# Designing a minibinder against Protein SprT-like

The starting design is a 94-residue, mostly helical minibinder. In the model, its short N-terminal strand pairs with the target's backbone, while its first two helices and their connecting loop lie across neighboring surfaces. The target is Protein SprT-like, possibly a single domain of it.

Target sequence: MKLPSDIELFELVDKLSLTYFNKHFIDKVYFNTRLRTTGGRYLPSKRVIELNPKYVLESNKEEFYGIIKHELCHYHLHIEGKGYKHGDRDFKELLKATGSPRHCSPLPSQQREYRYKYQCIQCGFVYKRVRKVNMRKYRCGKCRGSLKEI

Starting design: GVKYINPYGEELADLQDEFIKKAKDVADSDEDPEELADKLEKMLEKAANNEAGLKKFEARMKKFLAKQNPKMRALGKKYMPKFQKLLKKMIAVQ

All structures and binding effects here are computed, not measured. Each variant is made from, and compared with, the working design, the best so far. Changes are always in the binder, and contacts name the binder residue first and its target partner second.

## The strand and its neighboring helices

Q: What happens with methionine in place of Lys3, histidine in place of Tyr4, valine in place of Pro7 and leucine in place of Asp30? The old residues touch the target's Tyr138, Arg139, Phe125 and Pro44, respectively, among others.

A: The predicted loss is large. No reliable binding arrangement emerges, so the cause cannot be traced.

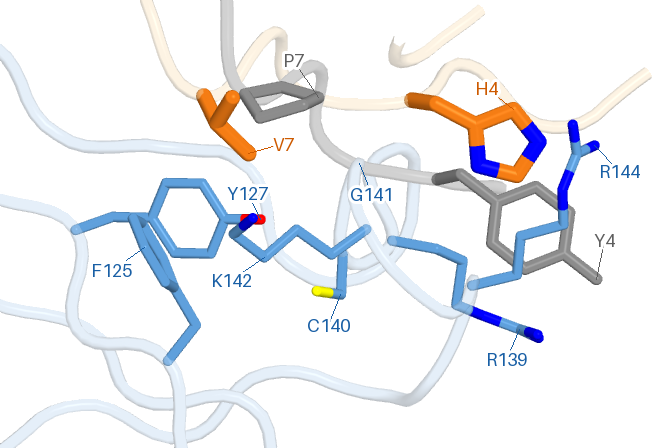
Histidine in place of Tyr4 and valine in place of Pro7 near Phe125, Tyr127 and Arg139, with old side chains gray, new ones orange and target residues blue. Each close-up shows one of several predicted models, with close polar atoms joined by dashes; only those that persist from model to model count as bonds in the text.

Q: Ala13 touches the target's Arg112, and Asp38 forms a salt bridge with Arg36. What about leucine in place of Ala13 and asparagine in place of Asp38?

A: Predicted binding is improved, and this becomes the working design. Leu13 reaches Tyr114 as well as Arg112, while Asn38 only grazes Arg36. Added nonpolar packing may outweigh the lost bridge, though neither change is isolated.

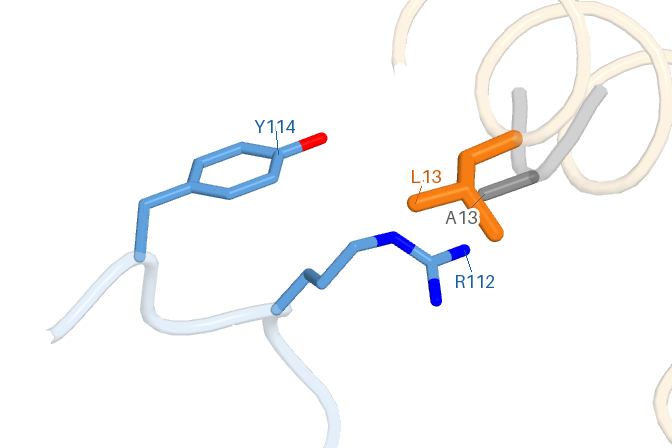
Leucine in place of Ala13, beside Arg112 and Tyr114.

Q: Ile5 rests against the target's Tyr127, Arg129, Cys140 and Leu147. Asp30 now hydrogen-bonds to His70, His74 and His86, near the like-charged Glu71. How do leucine in place of Ile5 and asparagine in place of Asp30 fare?

A: The calculation disfavors them. Leu5 trades Arg129 and Cys140 for Val133 and Tyr138. Asn30 touches Pro44 and leaves the histidines, which may explain the loss.

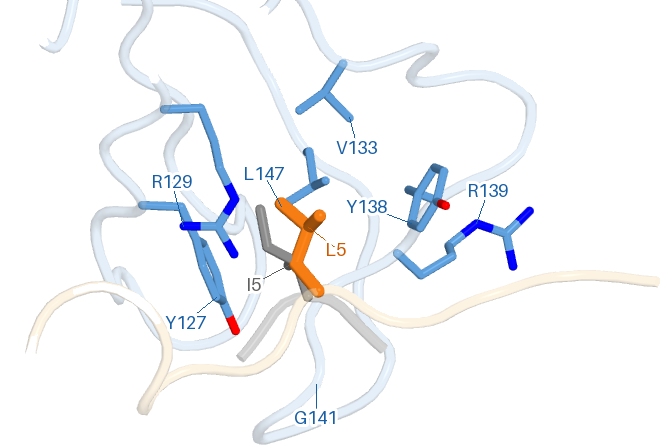
Leucine in place of Ile5, among Tyr127, Val133, Tyr138 and Leu147.

Q: Leu13 lies against the target's Arg112 and Tyr114, and Ala27 makes a backbone hydrogen bond to His86. What follows from valine in place of each?

A: A large predicted loss. Val27 keeps its bond, but Val13 misses Tyr114, the binder shifts, and Asp28 loses its backbone pairing with His86. Valine's shorter reach may contribute.

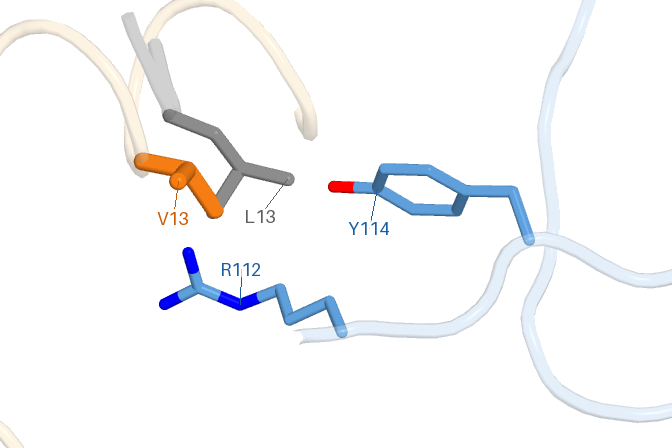
Valine in place of Leu13, with Arg112 and Tyr114.

Q: Ile5 sits by the target's Tyr127 and Leu147, and Glu41 forms a salt bridge with Arg36. What do leucine in place of Ile5 and glutamine in place of Glu41 do?

A: Predicted binding is essentially unchanged, and the working design stays. Leu5 repacks as before, and Gln41 hydrogen-bonds to Arg36. Leucine seems tolerated, pointing to Asn30 as the earlier liability.

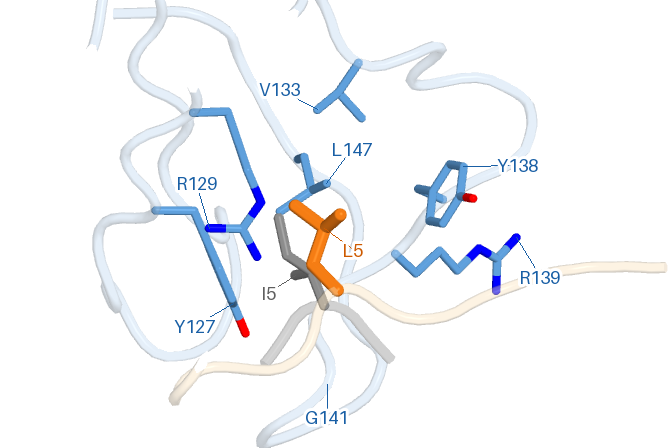
Leucine in place of Ile5, near Tyr127, Tyr138 and Leu147.

## Polar contacts and the strand edge

Q: Asp25 hydrogen-bonds to the target's Arg102 and His103, and Glu34 to the backbone of Arg36, Thr37 and Thr38. What about leucine in place of Asp25 and tryptophan in place of Glu34?

A: The pair is predicted to impair binding. Leu25 merely brushes His103, and Trp34 rests on Thr37. Neither side chain can accept hydrogen bonds as a carboxylate does, a likely reason.

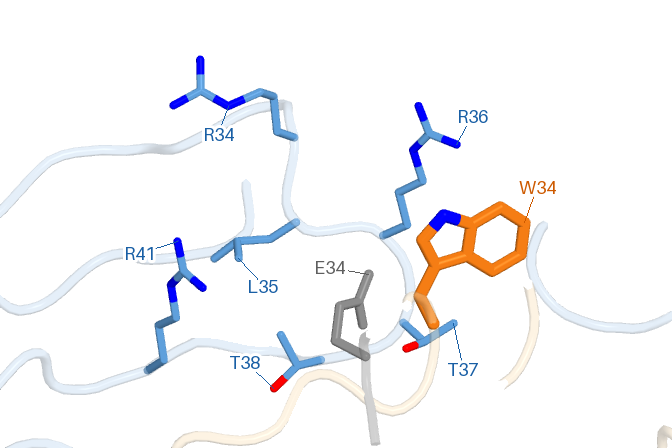
Tryptophan in place of Glu34, beside Arg36, Thr37 and Thr38.

Q: Lys3 pairs through its backbone with the target's Lys137 and Arg139, and Lys24 packs against and hydrogen-bonds to Thr37. What comes of serine in place of Lys3 and glycine in place of Lys24?

A: The predicted effect is negative. Ser3 retains its contacts, whereas Gly24 keeps only a backbone bond to Arg102. Losing Thr37, along with glycine's poor helix propensity, probably accounts for this.

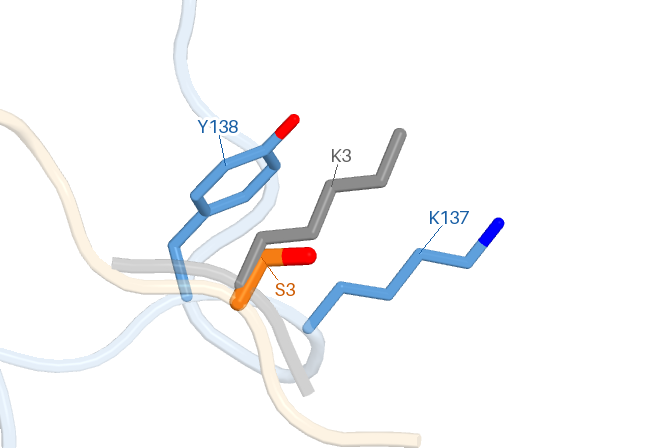
Serine in place of Lys3, with Lys137 and Tyr138.

Q: What about arginine in place of Lys3, glutamate in place of Tyr4, leucine in place of Pro7 and tyrosine in place of Ser29? The old residues touch the target's Tyr138, Arg139, Phe125 and, faintly, His86, respectively.

A: The calculation strongly disfavors this variant and finds no dependable placement. Disturbance around the strand is plausible, but no single change can be blamed.

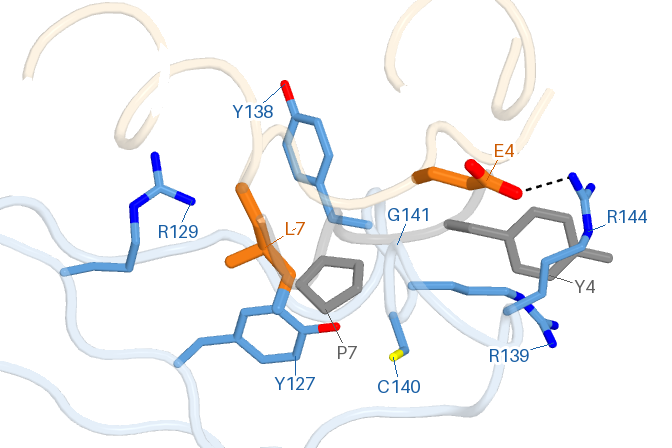
Glutamate in place of Tyr4 and leucine in place of Pro7, near Tyr127, Arg139 and Arg144.

Q: Ile5 nestles between the target's Tyr127 and Leu147, and Asp28 touches Lys85 and pairs with His86's backbone. How do tyrosine in place of Ile5 and alanine in place of Asp28 fare?

A: Predicted binding is greatly reduced, and the model cannot position the binder with confidence. Tyrosine may be too bulky for this pocket, although Ala28 could contribute.

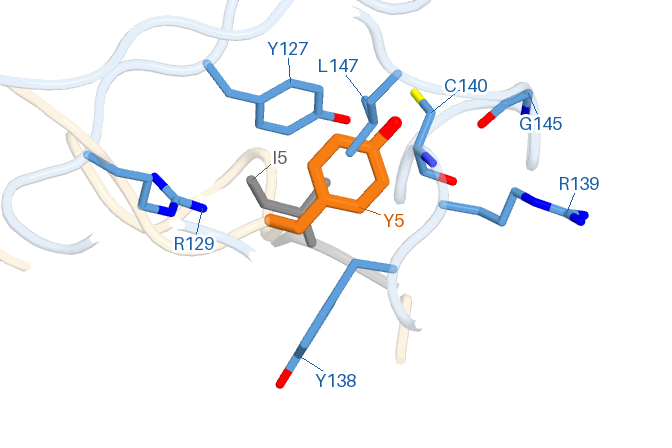
Tyrosine in place of Ile5, overlaid on the earlier pose among Tyr127, Cys140 and Leu147.

Q: Consider threonine in place of Tyr4, leucine in place of Ile5, glutamine in place of Asp28 and histidine in place of Asp30. The old residues contact the target's Arg139 and Arg144, the Tyr127 pocket, Lys85 and His86, and the histidine cluster, respectively. What results?

A: A predicted loss. Thr4 leaves Arg144, Leu5 repacks, Gln28 loses the His86 pairing, and His30 contacts only Pro44. The lost hydrogen bonds are plausible causes.

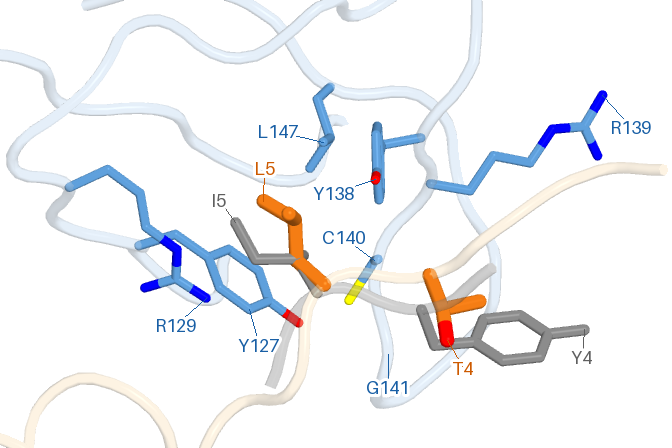
Threonine in place of Tyr4 and leucine in place of Ile5, with Tyr127, Arg139 and Cys140.

## Around the histidine cluster

Q: Asn6 grazes the target's Tyr127 and Arg129, and Asp30 bonds to His70, His74 and His86. What do arginine in place of Asn6 and histidine in place of Asp30 do?

A: They are predicted to impair binding severely. Arg6 hardly engages Tyr127, and His30 again sits against Pro44. Histidine apparently fails to preserve the polar anchor, and positive charge near Arg129 may add to the cost.

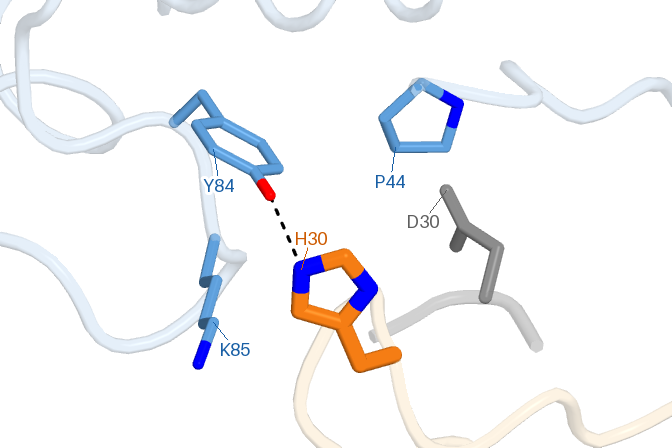
Histidine in place of Asp30 near Pro44, Tyr84 and Lys85, with the old binder overlaid on the new pose.

Q: Pro7 touches the target's Phe125, Tyr127, Gly141 and Lys142, Gly9 has no steady partner, Asp30 lies near Glu71, and Pro33 skims Thr37. What about isoleucine in place of Pro7, glutamine in place of Gly9, asparagine in place of Asp30 and leucine in place of Pro33?

A: The calculation favors the combination, which becomes the working design. Ile7 keeps all but Phe125, Gln9 reaches Arg129, and Leu33 meets Thr38. Asn30 now hydrogen-bonds to Glu71 and the Gly40 backbone. Replacing repulsion with a hydrogen bond may help, but asparagine's earlier showing suggests it depends on the accompanying changes.

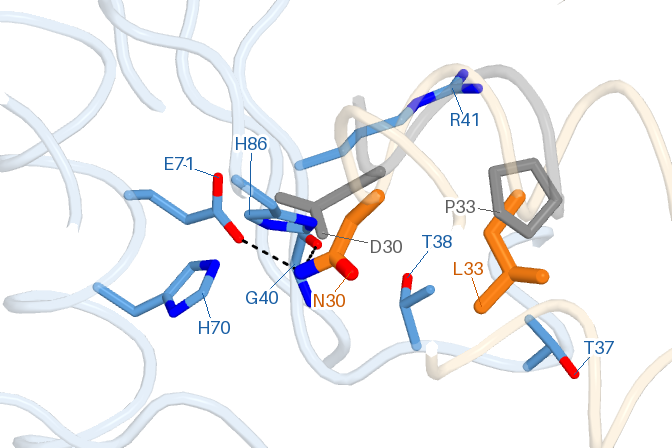
Asparagine in place of Asp30 and leucine in place of Pro33, with Thr38, Gly40 and Glu71.

## The strand pocket and the helical faces

Q: Val2 touches the target's Arg139, and Gln9 touches Arg129. What follows from isoleucine in place of Val2 and alanine in place of Gln9?

A: Predicted binding holds about level, so neither is kept. Ile2 still meets Arg139, Ala9 loses its partner, and Glu10 loses a salt bridge with Lys128. Those lost contacts appear dispensable.

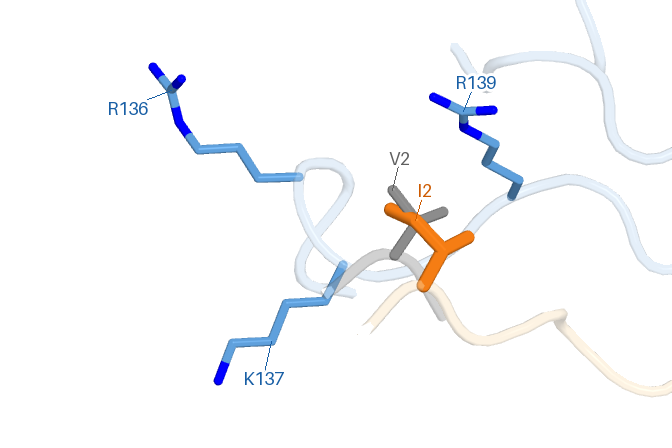
Isoleucine in place of Val2, beside Lys137 and Arg139.

Q: Ile5 now contacts the target's Tyr127, Val133, Tyr138 and Leu147, while Lys39 has no consistent partner. How do leucine in place of Ile5 and methionine in place of Lys39 fare?

A: They bring a predicted gain, and both enter the working design. Leu5 keeps the same partners and Met39 finds none, so their own contacts do not explain it. Elsewhere, Tyr4 gains Cys140 and Lys24 hydrogen-bonds to Thr37, suggesting a subtle reseating.

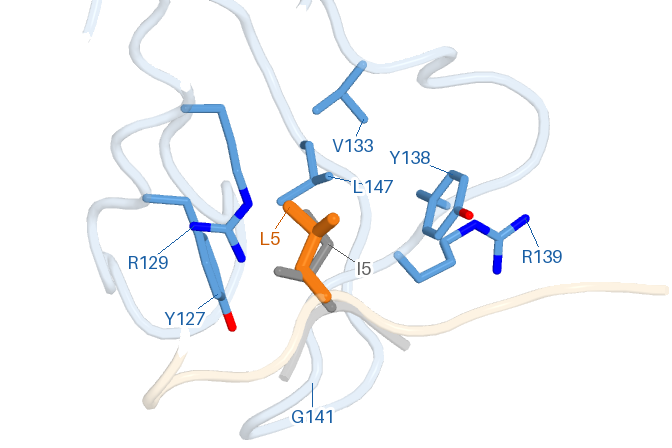
Leucine in place of Ile5, surrounded by Tyr127, Val133, Tyr138 and Leu147.

Q: Ser29 brushes the target's His86, and Glu31 rests on Leu43. What happens with proline in place of Ser29 and methionine in place of Glu31?

A: The predicted effect is strongly negative. Pro29 gains Pro44, His74, Tyr84 and Lys85, but Met31 disengages and Asp28 loses its His86 pairing. Rigid proline may distort the loop at a cost its packing cannot repay.

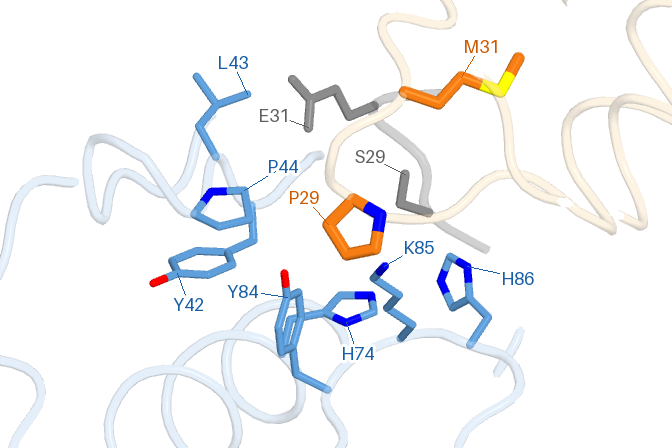
Proline in place of Ser29 and methionine in place of Glu31, near Leu43, Pro44 and His86.

Q: Leu13 touches the target's Arg112, and Glu34 bonds to the backbone from Arg36 to Thr38. What about isoleucine in place of Leu13 and arginine in place of Glu34?

A: Predicted binding is sharply reduced. Ile13 touches Tyr114 and bonds through its backbone to Arg112, while Arg34 turns to Ser105. Arginine's side chain donates hydrogen bonds rather than accepting them, which probably undoes the hold on that loop.

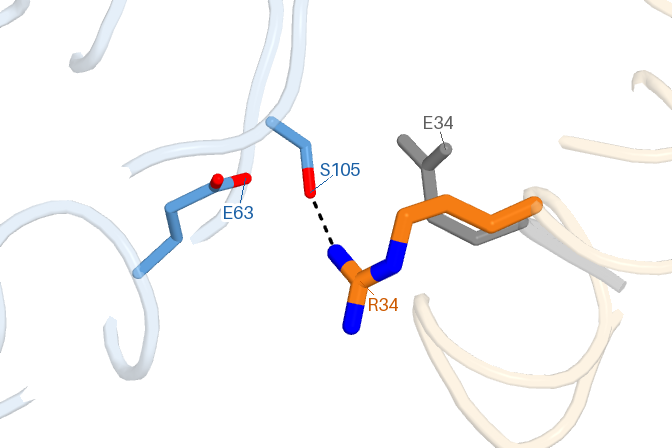
Arginine in place of Glu34 near Glu63 and Ser105, with the old binder overlaid on the new pose.

Q: Leu5 fills the target's Tyr127 pocket, and Asn30 bonds to Gly40 and Glu71. What comes of isoleucine in place of Leu5 and aspartate in place of Asn30?

A: A predicted loss. Ile5 keeps the same partners, but Asp30 loses both bonds and puts negative charge beside Glu71, the more evident explanation.

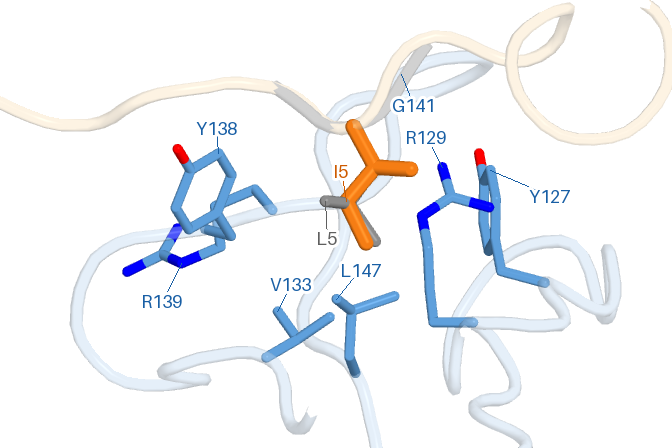
Isoleucine in place of Leu5, among Tyr127, Val133, Tyr138 and Leu147.

## The whole interface

The best design carries Leu5, Ile7, Gln9, Leu13, Asn30, Leu33, Asn38 and Met39. Its interface is confidently modelled, and its predicted binding is much improved over the start.

Final design: GVKYLNIYQEELLDLQDEFIKKAKDVADSNEDLEELANMLEKMLEKAANNEAGLKKFEARMKKFLAKQNPKMRALGKKYMPKFQKLLKKMIAVQ

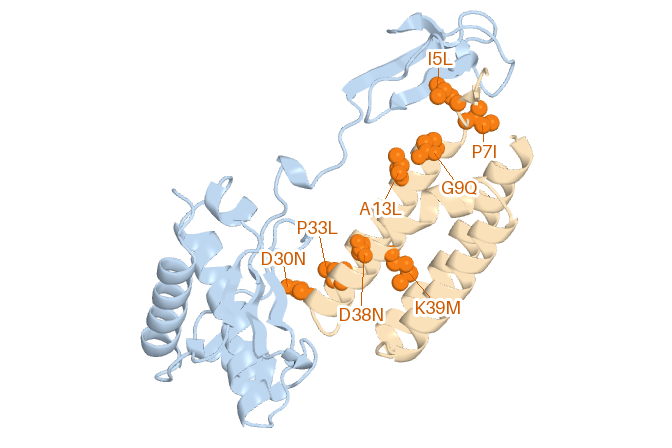
The final complex, with the target pale blue, the binder pale orange and side chains that differ from the start as orange spheres.

The predictions favor a binder strand paired with the target's Lys137, Arg139 and Gly141, with a medium-sized aliphatic side chain at position 5 facing Tyr127 and Leu147. Along the binder's first helix, they favor leucine at 13 against Arg112 and lysine at 24 reaching Thr37. Beyond it, the favored design has Asp28 paired with His86's backbone and glutamate at 34 accepting bonds from the Arg36 to Thr38 loop. Position 30 suits a small polar side chain, with asparagine favored in the design that also carries Leu33.

Since changes came in groups, the warnings are inferences. The calculation disfavors variants with tyrosine at binder position 5, valine or isoleucine at 13, glycine at 24, proline at 29, histidine at 30, or tryptophan or arginine at 34. Extra packing is not predicted to make up for lost hydrogen bonds to the target's backbone.